Fitting a nanobody to an exposed sheet

An exposed beta sheet poses a mixed chemical problem. Its aromatic and aliphatic side chains favor burial, while the backbone at its edges and the charges around its rim need partners if they are to give up water. The site here is such a surface, flanked by helices and loops, on an amino acid adenylation domain-containing protein from Paenibacillus. All structures and binding outcomes below are computational predictions, untested by experiment.

Target sequence: DGSIEYLGRIDHQVKIRGYRIELGEVEAQLLTVDGIQKAVVTAWENEDGHKDLCAYIVASESMSLPELRNALQPKLPDYMIPTYVVQLDRFP

Starting nanobody: QVQLVESGGGLVQPGGSLRLSCAASGFTLSERFASWVRQAPGEGFEWVSSIATDGSTNDGDSAKGRFTTSRDDAKNTLYLQMSNLQPEDTGVYYCATVDLSYRDSGKGSWGQGTQVTVSS

Predicted structure:
Amino acid sequence: DGSIEYLGRIDHQVKIRGYRIELGEVEAQLLTVDGIQKAVVTAWENEDGHKDLCAYIVASESMSLPELRNALQPKLPDYMIPTYVVQLDRFP
Amino acid sequence: QVQLVESGGGLVQPGGSLRLSCAASGFTLSERFASWVRQAPGEGFEWVSSIATDGSTNDGDSAKGRFTTSRDDAKNTLYLQMSNLQPEDTGVYYCATVDLSYRDSGKGSWGQGTQVTVSS
């Protein structure tokens, strides 16, 4: 296959890919999770080329990242699931 | 006490420019991911852009080609330079952060916002 972009000679090769993520879809799926009242997702690309997503949420009760990930895993690909969550009392 | 204070908003004509500031106190801004988010009248929030701890930026569709996010570590301040503003850019602009040391219900902050109005 003649599509090799670089040769990594270590025991494993690293191929860095960017994903285009529709943040509105992540926000919509967050709003389907019981207890979440509002959600805003921000994104940035880290040094590895992966996106990191942060969800800022208002929820009726405390929401942990593991709970959130469990609720989203059947609905979204892993790379669209937030890696950080910040729960706010309210948005301004 | 942790605080984010946005400033620099105002009234501009279409095609105009503004520079927004977000001054952080109570924490070191360069140790957090930071974002600009906006809310148009009667609308939900829209992610505008983000800056990582190493200074690299990521722009949402509405910001590409027109807005530049930067950070001044000495002043502990995040900036959004906006150019070629249009009426649809009208809204309240907020800065928001997340502490990289906390993934789960972690420390983060959201400012009070600064109003940008683009009107002829």

Numbering runs sequentially along each chain, not by an antibody scheme. At the start, the binder's framework residues F45, W47, Y94 and W110 cover a nonpolar stretch that includes the target's L23, V40, L88, F91 and P92. CDR1 and CDR2 meet target W44, while CDR3 runs along target Y84 and V85. Every substitution is in the binder, and each mutant is built on and compared with the working design, the best so far.

Mutant 1 is L100R+G108A, both in CDR3. L100 rests on target Y84, and G108 grazes target V86. The pair is predicted to impair binding severely, and no reliable pose emerges. Arginine may suit a nonpolar contact poorly, or alanine may restrict a backbone that needs glycine; the pairing cannot separate these.

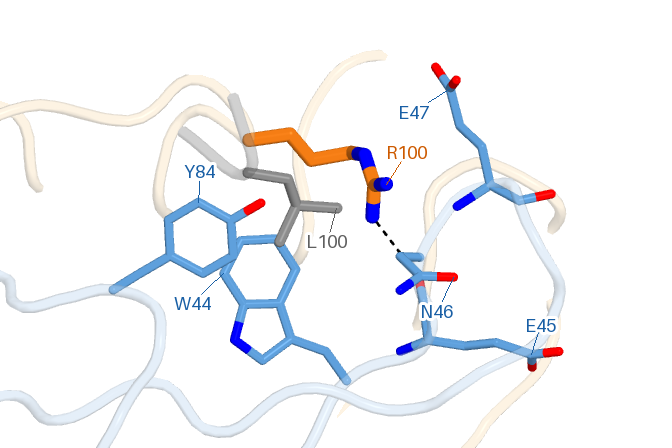
L100R near target W44, E47 and Y84, with the old side chain gray, the new one orange and target residues blue. These views use one predicted model apiece and draw its polar contacts as dashes; the description keeps to bonds found in a majority of the models.

Mutant 2 is N58Y+L100V. N58 in CDR2 lies against target W44, and L100 against target Y84. The result is a large predicted gain, and this becomes the working design. Y58 spreads over the target's V14, A43, W44, E45 and K51 and hydrogen-bonds to the backbone of its K15. V100 keeps the Y84 contact, although CDR3 loses some others. The ring's broad coverage probably helps, but the substitutions are not tested apart.

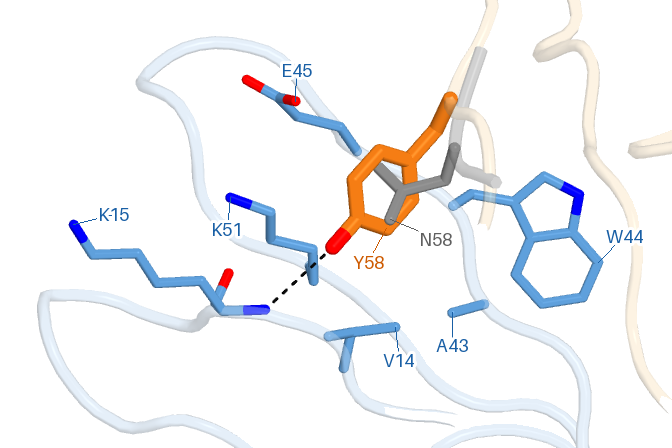
N58Y with target V14, K15, A43, W44, E45 and K51.

Mutant 3 is F33A+A96S. F33 in CDR1 contacts target W44, and A96 in CDR3 contacts target Y56. This is a better predicted binder, so both are carried forward. A33 still reaches W44, and the S96 hydroxyl adds a hydrogen bond to Y56. Elsewhere, binder D54 and S56 now bond to the backbone of target E47, and binder V100 reaches W44. Removing the bulky ring may let the loops settle closer.

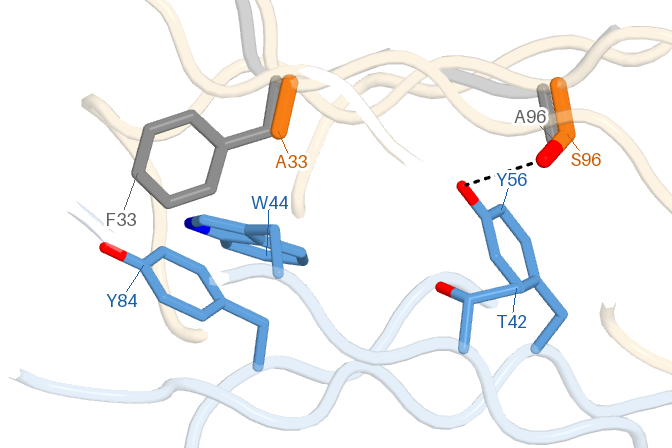
F33A and A96S with target T42, W44, Y56 and Y84.

Mutant 4 is A52L+D99Y. A52 in CDR2 sits against target W44, while D99 in CDR3 only brushes target Y84. The mutant scores far below the working design and has no dependable pose. Both side chains grow, so crowding is plausible, particularly where alanine already meets the tryptophan.

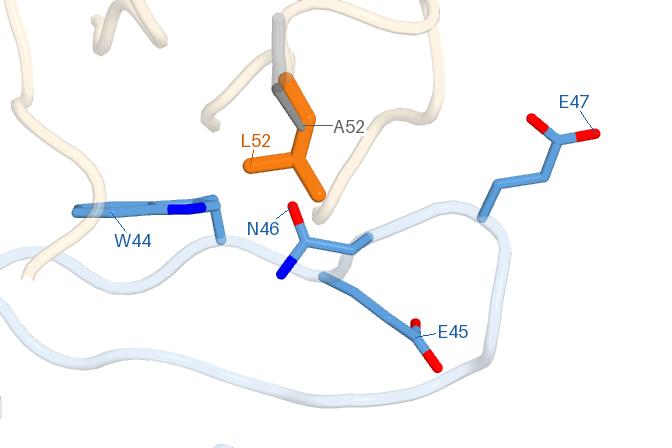
A52L superimposed on the working design's pose, with target W44, E45, N46 and E47.

Mutant 5 is D99F+R103I. D99 has little contact, but R103 in CDR3 lies on the target's L65 and Y84 and bonds to the backbone of its T83 and V85. A large predicted loss follows, with the binder's placement unresolved. Hydrophobic, bulky replacements for charged residues may distort the loop.

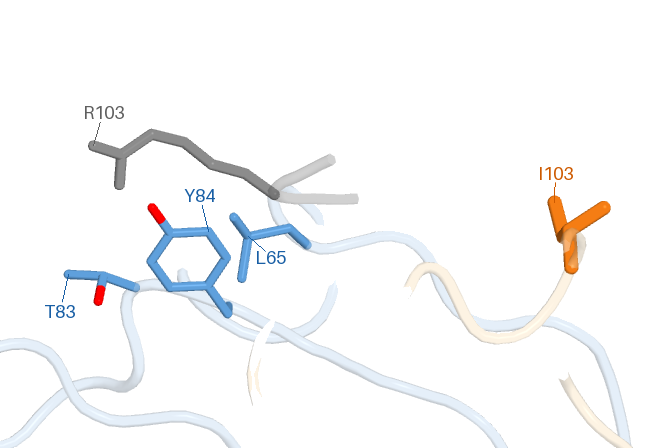
R103I superimposed on the working design's pose, with target L65, T83 and Y84.

Mutant 6 is S50V+D104E. S50 in CDR2 touches target W44 and hydrogen-bonds to the backbone of target A43; D104 in CDR3 touches target L65 and bonds to its backbone. The mutant is far inferior by the score and yields no trustworthy pose. Valine has no hydroxyl to offer the target backbone, which is a likely cost, though the longer acid could also contribute.

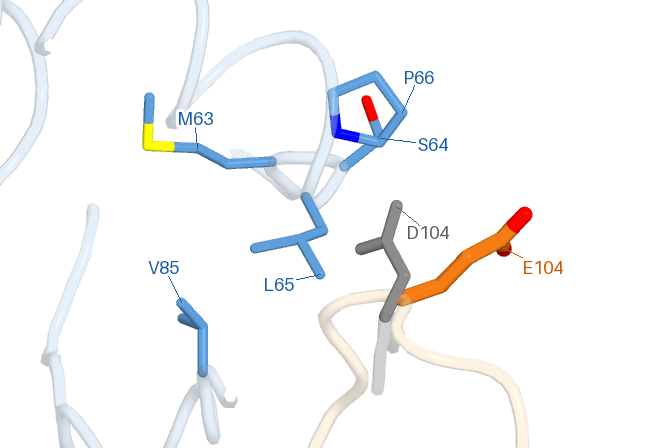
D104E with target M63, S64, L65, P66 and V85.

Mutant 7 is A33L+S56L. A33 contacts target W44, while S56 in CDR2 touches target N46 and bonds to the backbone of target E47. This is a poorer predicted binder. L33 reaches both W44 and target Y84, but L56 only skims the target, binder D54 loses its hold on E47, and binder V100 leaves W44. Extra bulk at 33 may partly undo the close fit of mutant 3.

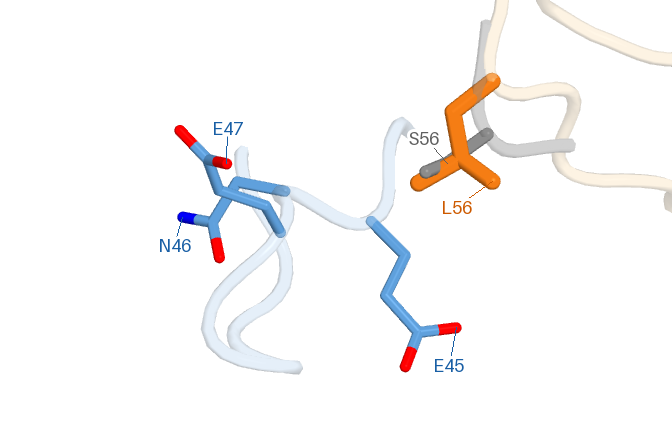
S56L with target E45, N46 and E47.

Mutant 8 is S50D+Y58H. S50 bonds to the backbone of target A43, and Y58 covers the target's A43, W44, E45 and K51. Predicted binding falls sharply. D50 bonds to the backbone of E45 instead, H58 makes only glancing contacts, and CDR2 loses its hydrogen bonds to target E47. The smaller ring probably covers too little, and an enclosed carboxylate may be costly to desolvate.

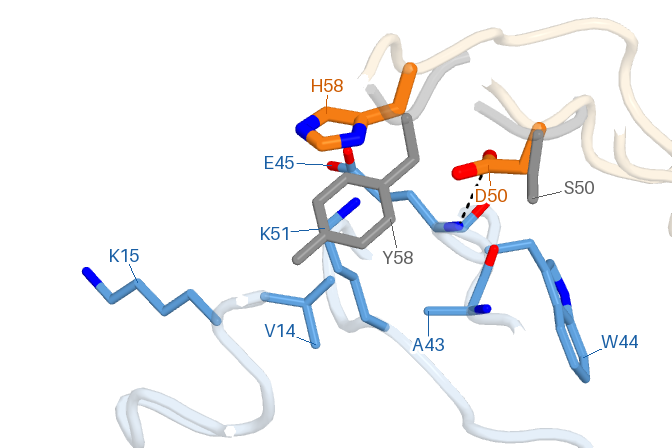
Y58H and S50D with target V14, K15, A43, W44, E45 and K51.

Mutant 9 is Y58R+D99N. Y58 spans the patch around target W44 and K51, whereas D99 hardly meets target Y84. The mutant scores far below the working design, with no credible pose. Arginine would replace a rigid ring with a flexible cation near K51. Still, every mutant that changes D99 loses its pose, so an indirect role for that residue remains possible.

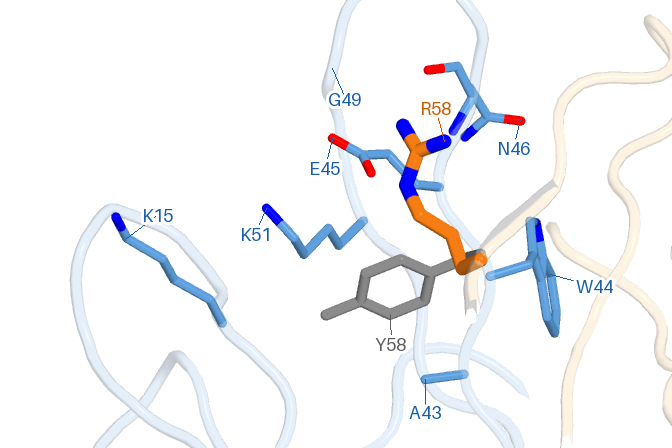
Y58R superimposed on the working design's pose, with target K15, W44, E45 and K51.

Mutant 10 is V100F+K107F, both in CDR3. V100 contacts the target's W44 and Y84, with a backbone hydrogen bond to the latter; K107 grazes target V86. These substitutions are predicted to impair binding greatly, leaving the pose uncertain. Compact valine may fit between the target's rings where phenylalanine cannot, though K107F could be responsible too.

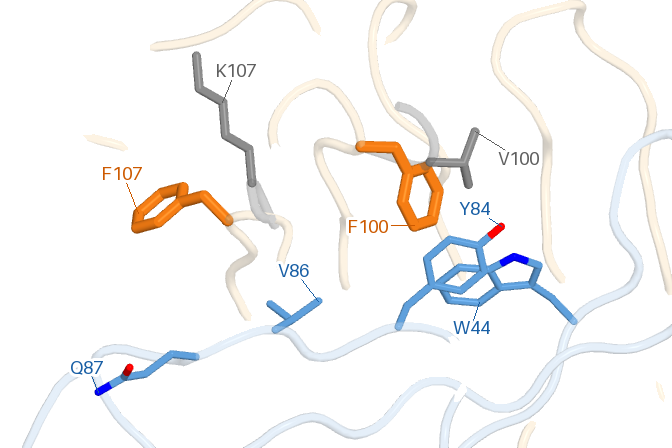
V100F and K107F with target W44, Y84, V86 and Q87.

Mutant 11 is A33L+Y58N. A33 touches target W44, and Y58 covers W44 and its neighbors. The predicted loss is large. L33 keeps the W44 contact, but N58 reaches only target K51. CDR2's bonds to target E47 disappear, and binder V98 shifts from W44 toward target Y56. Since A33L costs less in mutant 7, the missing tyrosine probably accounts for much of this drop.

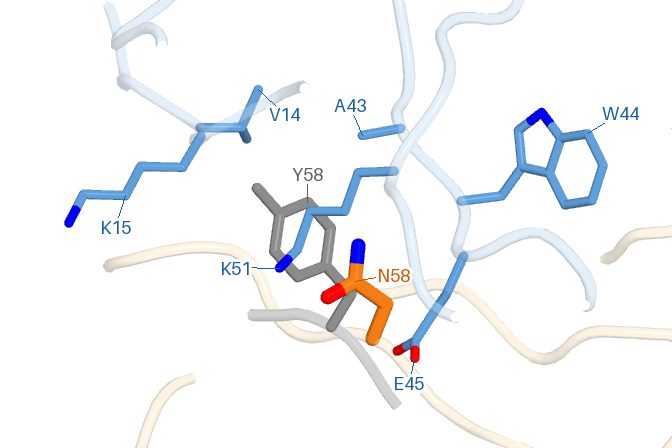
Y58N with target V14, K15, A43, W44, E45 and K51.

Mutant 12 is A33M+R103G. A33 meets target W44, and R103 lies along the target's L65, T83, Y84 and V85. This is a much poorer predicted binder. M33 still touches W44, G103 scarcely reaches Y84, and CDR2 again loses its bonds to target E47. A larger residue at 33 may displace CDR2, while glycine removes packing and may loosen CDR3.

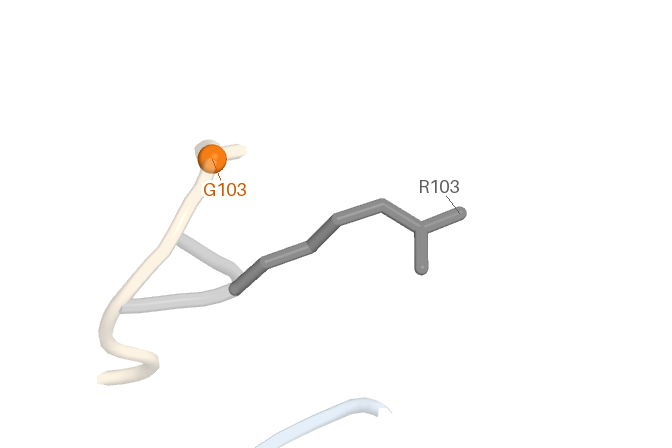
R103G, with the working design superimposed on the mutant's pose and no target residue near enough to draw.

Mutant 13 is R32Y+T53S. Neither R32 in CDR1 nor T53 in CDR2 has a stable contact with the target. The mutant is superior by the score and becomes the working design. The new residues also lack stable contacts, and binder V100 and R103 lose hydrogen bonds to the target's T83–V85 stretch. The contacts do not explain the gain; an effect on loop shape is one possibility.

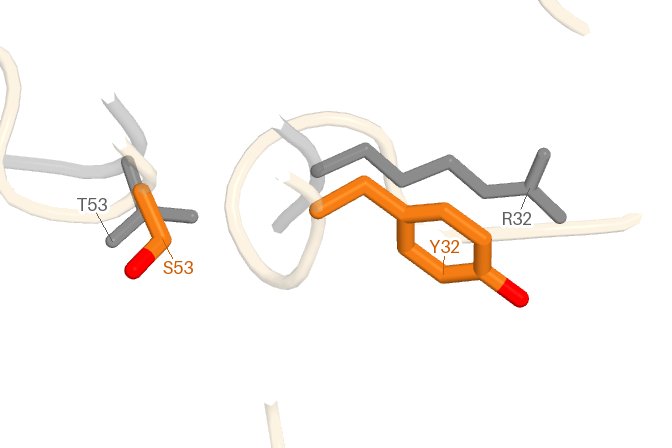
R32Y and T53S, with no target residue near enough to draw.

Mutant 14 is D54N+S56N. Both original residues bond to the backbone of target E47, although D54 also brings its negative charge near that glutamate, and S56 touches target N46. Predicted binding is essentially unchanged, and the working design stays. The asparagines only brush the target. Relief of charge repulsion may offset the lost bonds, or those bonds may contribute little.

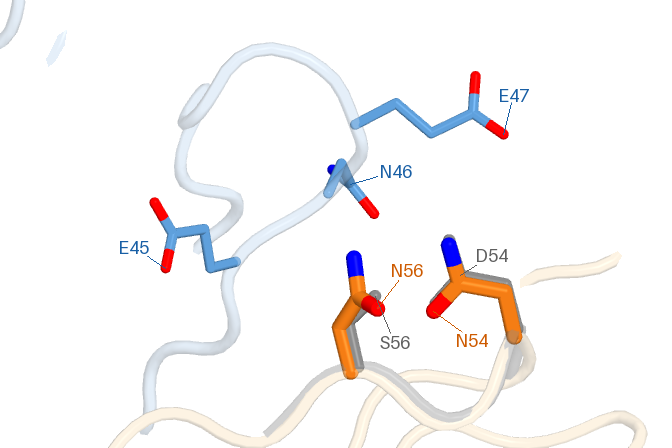
S56N and D54N with target E45, N46 and E47.

Mutant 15 is S56F+D104E. S56 contacts the target's N46 and E47, while D104 touches target L65 and now forms a salt bridge with target R69. The mutant scores about level with the working design and is not adopted. F56 lies across target E45–E47, E104 trades the salt bridge for contact with target P66, and binder A52 gains N46. Packing may compensate for the lost polar contacts. The tolerance here also makes S50V the likelier cause in mutant 6, and A33L in mutant 7.

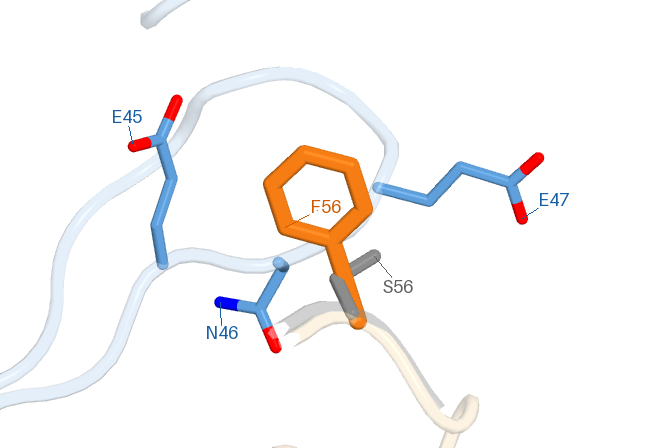
S56F with target E45, N46 and E47.

Mutant 16 is A52L+T97L. A52 rests on target W44, and the backbone of T97 in CDR3 bonds to target Y56. The outcome is a large predicted loss, with the binder in a different pose. L52 just grazes the target's W44 and Y84, and L97 its V86. Together with mutant 4, this suggests little room at 52, though A52L never appears alone.

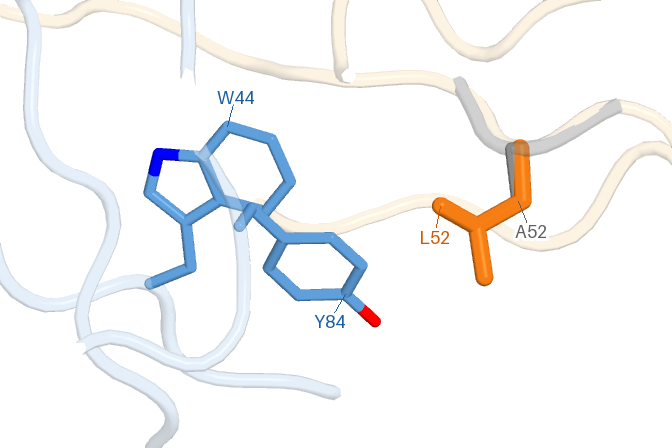
A52L, with the working design superimposed on the mutant's pose, near target W44 and Y84.

The best design overall is mutant 13, which carries R32Y+F33A+T53S+N58Y+A96S+L100V. It scores far above the starting nanobody, and its interface is predicted with confidence.

Final sequence: QVQLVESGGGLVQPGGSLRLSCAASGFTLSEYAASWVRQAPGEGFEWVSSIASDGSTYDGDSAKGRFTTSRDDAKNTLYLQMSNLQPEDTGVYYCSTVDVSYRDSGKGSWGQGTQVTVSS

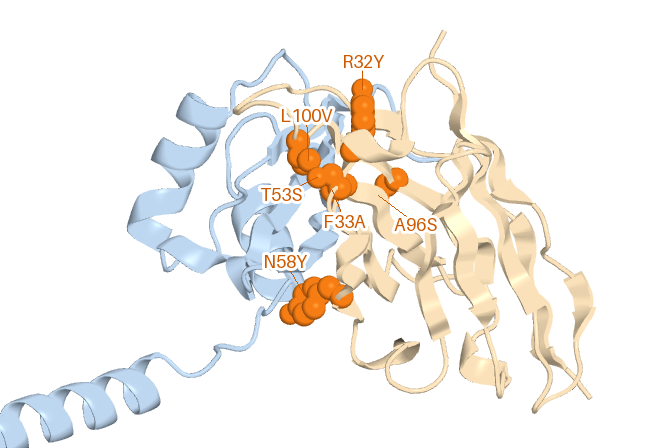
The final complex, with the target pale blue, the binder pale orange and side chains that differ from the start as orange spheres.

The predictions favor a binder that fits closely around target W44: small residues at binder positions 33 and 52, a serine at 50 to bond with the target's A43 backbone, and a broad tyrosine ring at 58. Compact V98 and V100 cover the target's W44 and Y84, while S96 and the T97 backbone supply hydrogen bonds to target Y56. The binder's aromatic F45, W47, Y94 and W110 cover the nonpolar stretch, though none is varied here. At the rim, binder positions 54, 56 and 104 appear more tolerant.

With the caution that every substitution is tested in a pair, the predictions disfavor added bulk at binder positions 33, 52 and 100, valine or aspartate at 50, and replacement of Y58, D99 or R103. Around this target's tryptophan, a close fit appears to matter more than added hydrophobic mass.